# Mutations in an antibody Fv against RBM26

The target is human RNA-binding protein 26 (RBM26).

Target sequence: TKLELRKVPPELNNISKLNEHFSRFGTLVNLQVAYNGDPEGALIQFATYEEAKKAISSTEAVLNNRFIKVYWHRE

Starting Fv, numbered sequentially along each chain: VH: QVQLQESGAGLVKPSETLSLTCGVAGGSFSNYYWSWIRQPPGKGLEWIGEIYHSGSTNYNPSLKSRVTISVDTSKSQFSLKLSSVTAADTAVYYCARIPFYSYKDTGWFDYWGQGTLVTVSS VL: DIQMTQSPSILSASVGDRVTITCRASQSIYSWLAWYQQKPGKAPTLVIYDASSLESGVPSRFSGTESGTEFTLTISSLQPDDFATYYCQQYDRYPLTFGQGTKLEIK

This is the structural model for those sequences.
């Protein structure tokens, strides 16, 4: 249910902007910016797998930056 | 197969606005970025900017103050306006397509128009 | 901005030669690099994407490799049709940038 973002410009890596994009796909239960000490990283957790799957399958660029990468998070 | 064709005036006076249109045929307009690239005669390539079908744009910071890219999805067209041109803006202008199939399947230019020379001269 | 530096600027070679063209990025771009071929008076065409993936319809004599920030385009047996200028292009981040080009001349 967790997605990991990489290459988020640090000046745009904030809760408000990421919530604006990802809340369209479902209910966010966790959102961490600068994840794991990476100023370009973030963690996005949805309530359900289907919501997370919808988000990672989207053709909508995160924060209008098509180079921001979205991966399934691995514990 | 998708085809891109540039059109517009080939001669522009200094200080005026360069205006080009790219027509897109033979493919979906959605899920692609549409880009302008230019090449001064005998020189290399410079990315100008891009637009998504939604109207969202990204511009080369070196040109951002003078560039407007727009899209008309009903006509399968996108356009370039470059204001306050000088002789340095003389170049062959290309339109090109960038796929965005997924966050991992994007980045390169897979189809290019044939290019159109724009000369900036008194 | 990420600078892409190509070498050599001009390469002269004979039909049948193995040739290599190098592109160096000013910082890590992982594998987010494409190679384009441009013949005189024509638009560029895609040869390689993702550093080493051959575009459909491109002859198998073309290949790409990477090591760190250095990327290499190789033509294993040069053909007359391969006379062109070659450009690398990074797509790791904005703005998109190209190498300055390598003109491949057939002796």
């Amino acid at each position: 249910t967790k997605l990991e973002l990489r290459k988020v410009p640090p000046e745009l890596n904030n809760i408000s902007k990421l919530n604006e994009h990802f809340s369209r796909f479902g209910t966010l239960v966790n959102l961490q910016v600068a994840y794991n000490g990476d100023p370009e990283g973030a963690l996005i957790q949805f309530a359900t797998y289907e919501e997370a799957k919808k988000a990672i399958s989207s053709t909508e660029a995160v924060l209008n930056n098509r180079f921001i990468k979205v991966y399934w998070h691995r514990e | 197969q998708v085809q891109l064709q540039e059109s517009g005036a080939g001669l522009v006076k200094p200080s005026e606005t360069l205006s080009l249109t790219c027509g897109v045929a033979g493919g979906s307009f959605s899920n692609y970025y549409w880009s302008w690239i230019r090449q001064p005669p005998g020189k290399g390539l410079e990315w100008i900017g891009e637009i998504y079908h939604s109207g969202s744009t990204n511009y080369n910071p070196s040109l951002k103050s003078r560039v407007t890219i727009s899209v008309d999805t009903s006509k399968s067209q996108f356009s370039l306006k470059l204001s306050s041109v000088t002789a340095a803006d003389t170049a062959v202008y290309y339109c090109a397509r960038i796929p965005f199939y997924s966050y991992k399947d994007t980045g390169w230019f897979d189809y290019w128009g044939q290019g159109t020379l724009v000369t900036v001269s008194s | 901005d990420i600078q892409m530096t190509q070498s050599p600027s001009i390469l002269s070679a004979s039909v049948g030669d193995r040739v290599t063209i190098t592109c160096r990025a000013s910082q890590s771009i992982y594998s987010w690099l494409a190679w384009y071929q441009q013949k005189p008076g024509k638009a560029p065409t895609l040869v390689i994407y993702d550093a080493s993936s051959l575009e459909s319809g491109v002859p198998s004599r073309f290949s790409g490799t990477e090591s760190g920030t250095e990327f290499t385009l190789t033509i294993s047996s040069l053909q007359p049709d391969d006379f062109a200028t070659y450009y690398c292009q990074q797509y790791d981040r904005y703005p998109l940038t190209f190498g300055q080009g390598t003109k491949l001349e057939i002796k």

Every structure and outcome here is a model's prediction, not an experimental measurement.

## Trial 1: heavy-chain K104->N

Does K104->N, in CDR-H3, leave binding unchanged?

Prediction: Yes, computed binding stays about the same. K104 rests against target Y71. The shorter, neutral N104 keeps that contact, touches target K69 and hydrogen-bonds to the backbone of target V70. Neighboring contacts shift too, with no net benefit. The starting design remains the baseline, the best so far.

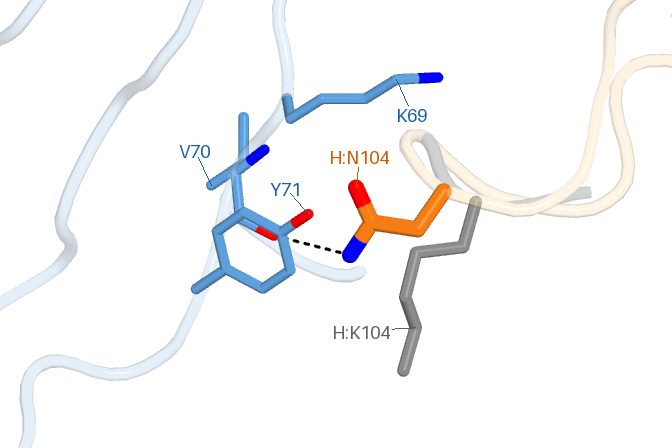
Heavy-chain K104->N, with the old side chain gray, the new one orange, and target K69, V70 and Y71 blue. Dashes in these pictures mark polar contacts in a single prediction; a bond that most other predictions lack is treated as absent in the text.

## Trial 2: heavy-chain K104->A

Does K104->A hurt binding?

Prediction: No, modelled binding is essentially unchanged. Even a methyl group reaches target Y71, which suggests that the length and positive charge of K104 are dispensable. The baseline stands.

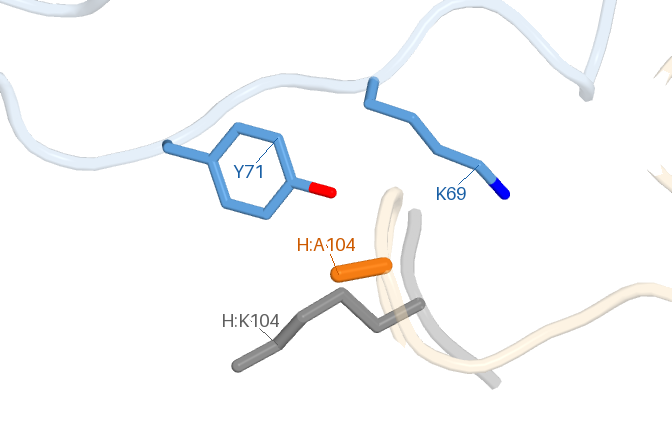
Heavy-chain K104->A beside target K69 and Y71.

## Trial 3: heavy-chain E50->W

What does E50->W, in CDR-H2, do to the interaction with the target?

Prediction: It greatly loosens the computed interaction. E50 forms a salt bridge with target R66. The mutant cannot be placed reliably on the target, so its contacts are unknown. Losing the charge pair and crowding the site with a bulky ring are both plausible causes. E50 stays.

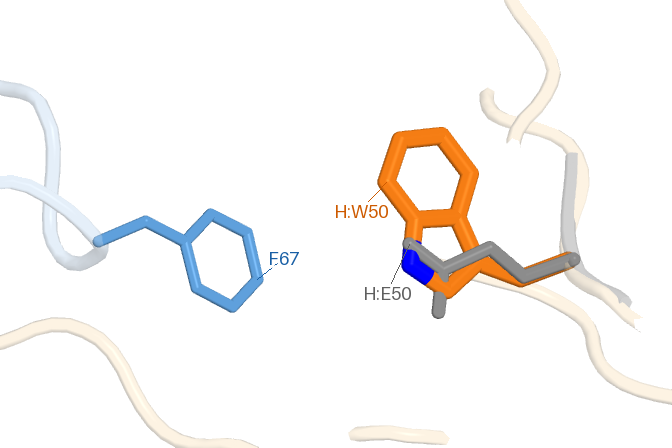
Heavy-chain E50->W near target F67, with the old binder overlaid on the new pose.

## Trial 4: heavy-chain K104->T

Does K104->T leave binding unchanged?

Prediction: No, expected binding goes up slightly. T104 retains the contact with target Y71 and adds target K69. Heavy-chain E50 now presses against target R66, heavy-chain Y103 reaches target S58 and A61, and heavy-chain F100 leaves target E60. N104 produces these same shifts without a gain, so the contacts do not explain the advantage. K104->T enters the baseline.

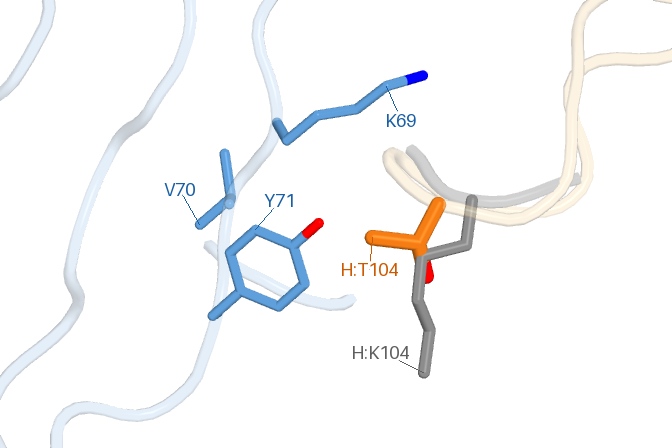
Heavy-chain K104->T with target K69, V70 and Y71.

## Trial 5: heavy-chain I98->T

Does I98->T, in CDR-H3, hurt binding?

Prediction: No, computed binding hardly moves. The hydrophobic I98 lies against the charged target R66. T98 does likewise, but its hydroxyl makes no hydrogen bond to that residue. Heavy-chain F100 loses touch with target T59. The mutation is not kept.

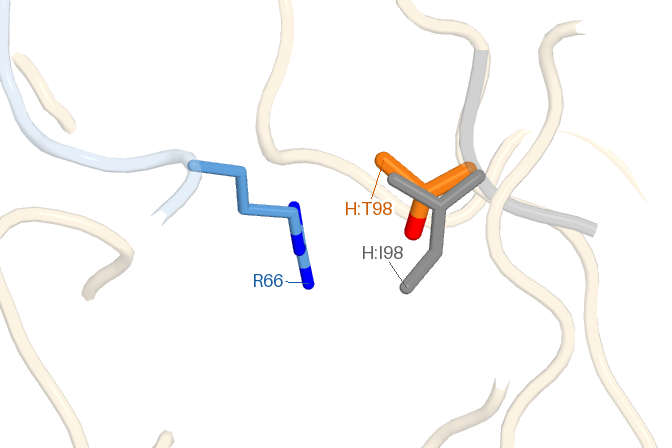
Heavy-chain I98->T beside target R66.

## Trial 6: heavy-chain N31->T

What does N31->T, in CDR-H1, do to the interaction?

Prediction: Nothing notable; the modelled interaction holds. N31 hydrogen-bonds to target T59, whereas T31 simply rests against it, and heavy-chain F100 regains target E60. The hydrogen bond may be worth little, or the packing may offset its loss. The baseline keeps N31.

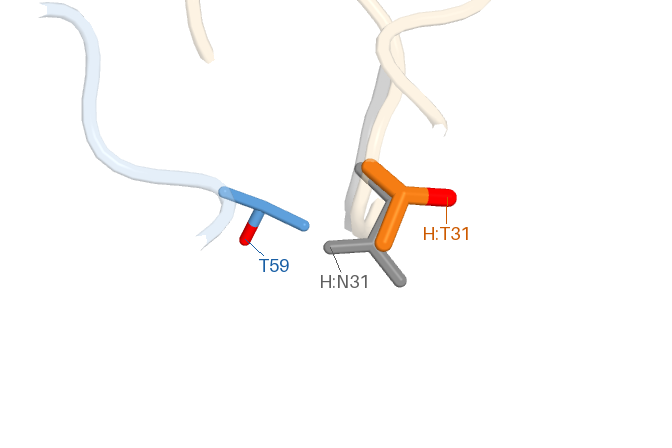
Heavy-chain N31->T beside target T59.

## Trial 7: heavy-chain I98->S

Does I98->S leave binding unchanged?

Prediction: No, computed binding goes up by a large margin. Where I98 only leans on target R66, S98 hydrogen-bonds to it. Heavy-chain T106 also gains a hydrogen bond to R66 and a contact with target F67. Heavy-chain E50 loses its packing against R66 but keeps the salt bridge, and the backbone of light-chain D92 loses a hydrogen bond to target K7.

The guanidinium group of R66 has several hydrogen-bond donors and is probably better satisfied in these polar surroundings. Since T98 offers a hydroxyl without the benefit, the smaller, unbranched shape of S98 may be what lets the bonds form. I98->S joins K104->T in the baseline.

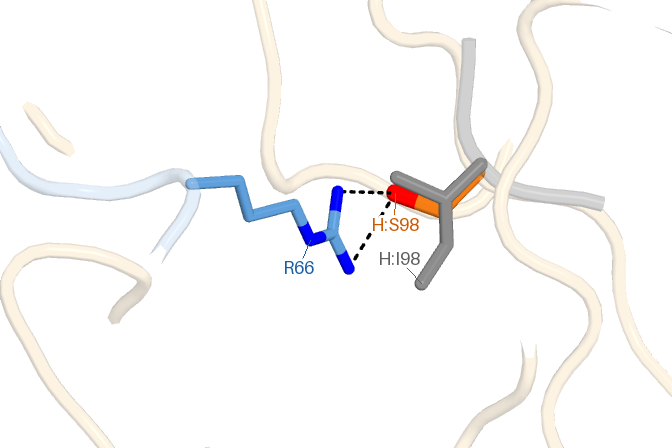
Heavy-chain I98->S beside target R66.

## Trial 8: light-chain Y30->N

Does Y30->N, in CDR-L1, hurt binding?

Prediction: No, expected binding is much the same. Both Y30 and N30 only graze target K7, although light-chain D92 now settles against it. The aromatic ring appears to contribute little. The baseline is unchanged.

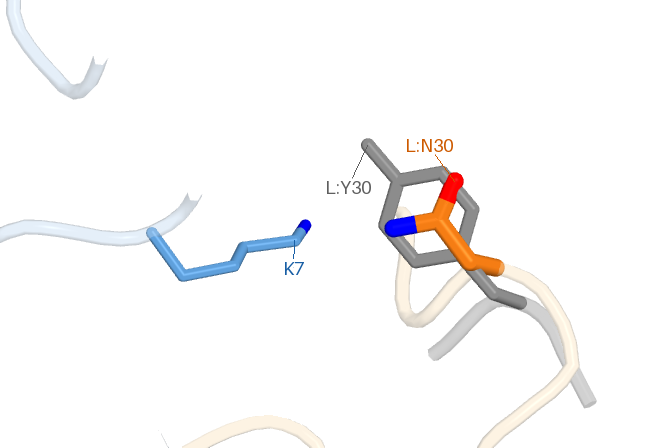
Light-chain Y30->N near target K7.

## Trial 9: heavy-chain F100->Y

What does F100->Y, in CDR-H3, do to the interaction?

Prediction: It loosens the modelled interaction severely. F100 spreads across target T59, E60, A61 and R66, while Y100 keeps only A61 and R66. Heavy-chain N31 also loses its hold on target T59, and heavy-chain Y103 leaves target I56.

New backbone hydrogen bonds from heavy-chain P99, Y101 and S102 to target R66, K69 and V70, respectively, do not compensate. The added hydroxyl probably fits poorly where the ring sits and forces the loop to rearrange. F100 stays.

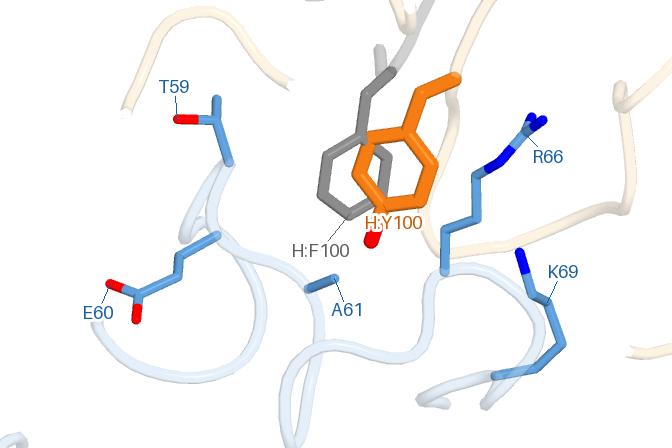
Heavy-chain F100->Y with target T59, E60, A61, R66 and K69.

## Trial 10: light-chain Y30->S

Does Y30->S leave binding unchanged?

Prediction: Yes, computed binding is about level. S30 turns the glancing contact with target K7 into a hydrogen bond. Such a bond may gain little if it merely replaces one to water. The mutation is not carried forward.

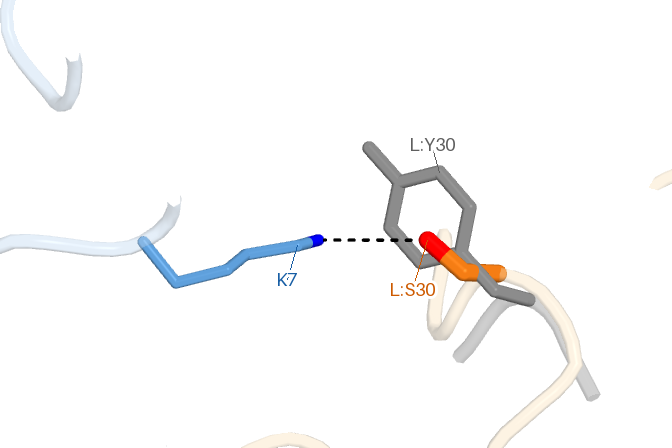
Light-chain Y30->S near target K7.

## Trial 11: light-chain Y30->D

Does Y30->D hurt binding?

Prediction: No, it helps modelled binding slightly. D30 forms a salt bridge with target K7, which Y30 only brushes, and light-chain D92 adds packing against K7. The similarly sized but neutral N30 brings that same packing without a gain, and the hydrogen bond from S30 makes no difference, so the negative charge is the likely cause. Y30->D joins the baseline.

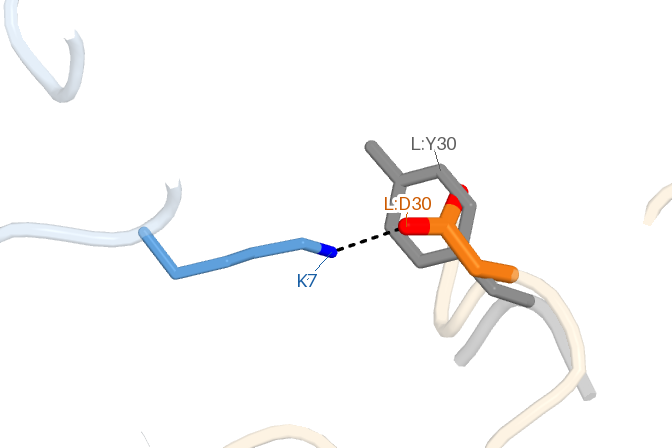
Light-chain Y30->D near target K7.

## Trial 12: heavy-chain S56->H

What does S56->H, in CDR-H2, do to the interaction?

Prediction: Very little; the interaction is expected to hold. S56 scarcely reaches target N64, while the larger H56 ring lies against it. Elsewhere, light-chain D92 loses its packing with target K7. With no net benefit, S56 stays.

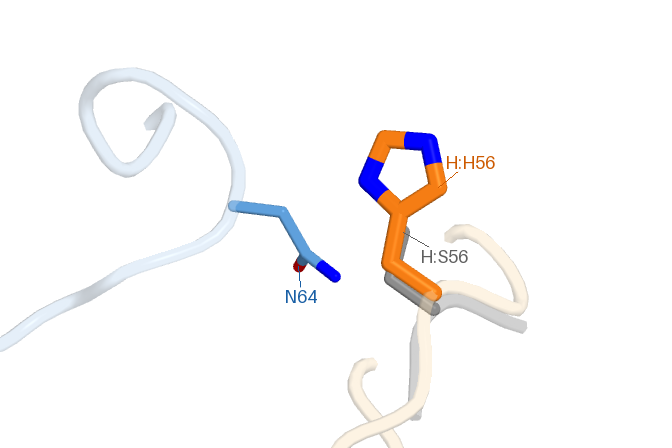
Heavy-chain S56->H beside target N64.

## Trial 13: light-chain Y94->E

Does Y94->E, in CDR-L3, leave binding unchanged?

Prediction: Yes, computed binding is essentially the same. Y94 touches target N65 and F67, and E94 retains only F67. Target K69 gains a contact with heavy-chain T104 but loses its hydrogen bond to the backbone of heavy-chain Y103. The methylene groups of E94 may partly stand in for the ring. The baseline keeps Y94.

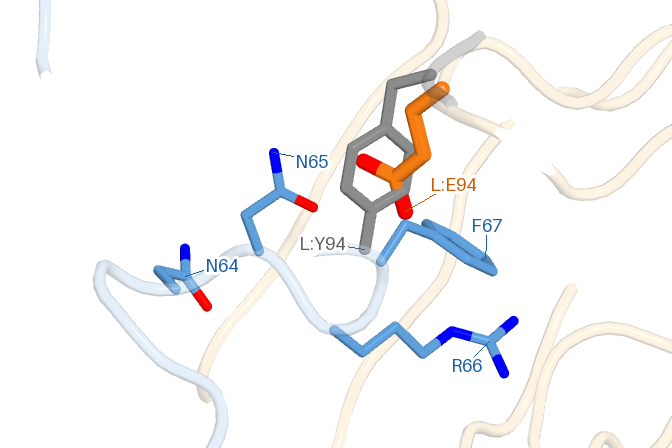
Light-chain Y94->E with target N64, N65, R66 and F67.

## Trial 14: heavy-chain T106->N

Does T106->N, in CDR-H3, hurt binding?

Prediction: No, expected binding is about the same. T106 hydrogen-bonds to target R66 and nestles against both it and target F67. N106 gives up the packing but hydrogen-bonds to both the side chain and backbone of R66. Together with small shifts elsewhere, this appears to be an even trade. T106 stays.

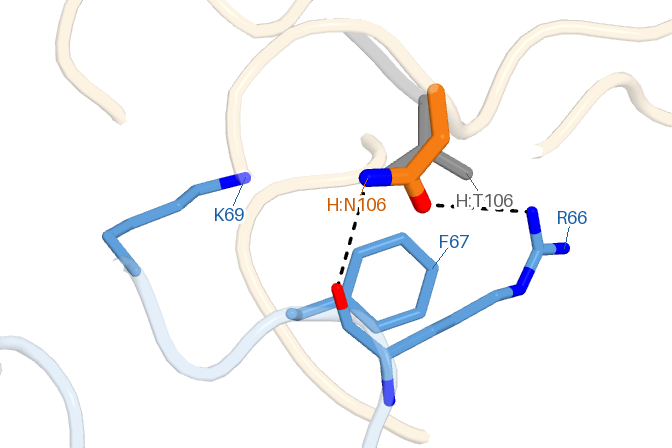
Heavy-chain T106->N with target R66, F67 and K69.

## Heavy-chain I98->S and K104->T with light-chain Y30->D

The best design overall carries these three mutations. It is predicted to bind far better than the start, and its interface is modelled with confidence.

Final Fv: VH: QVQLQESGAGLVKPSETLSLTCGVAGGSFSNYYWSWIRQPPGKGLEWIGEIYHSGSTNYNPSLKSRVTISVDTSKSQFSLKLSSVTAADTAVYYCARSPFYSYTDTGWFDYWGQGTLVTVSS VL: DIQMTQSPSILSASVGDRVTITCRASQSIDSWLAWYQQKPGKAPTLVIYDASSLESGVPSRFSGTESGTEFTLTISSLQPDDFATYYCQQYDRYPLTFGQGTKLEIK

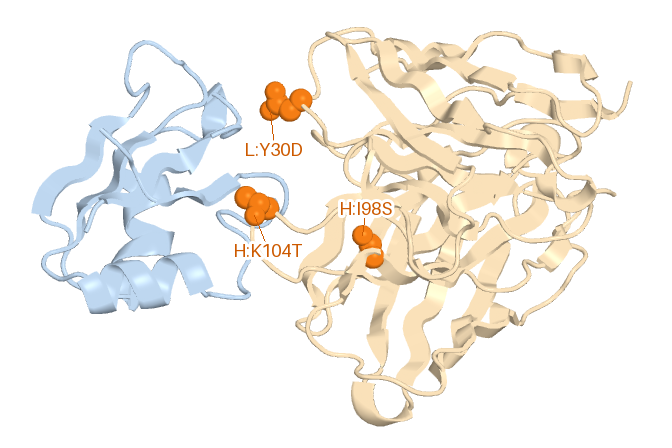
The whole final complex, with the target pale blue, the binder pale orange, and the side chains that differ from the start as orange spheres.

## What RBM26 wants from a binder

The predictions favor polar partners around target R66: an acid at heavy-chain 50, a small hydroxyl side chain at heavy-chain 98, and a hydrogen-bonding residue such as T or N at heavy-chain 106. They also favor F at heavy-chain 100, across target T59 to A61. Smaller predicted gains come from T at heavy-chain 104, by target Y71, and an acid at light-chain 30, facing target K7.

In the model, heavy-chain Y103 covers a broad patch including target I56, V62 and V70, light-chain Y91 and L96 meet target F67, and light-chain D92 and R93 pair with target K7 and E40. No trial tests these binder positions.

Heavy-chain 31 and 56 and light-chain 94 tolerate the substitutions tried, and an extra contact alone does not ensure better predicted binding. The changes to avoid, according to the predictions, are a bulky W in place of heavy-chain E50 and a hydroxyl on the ring of heavy-chain F100.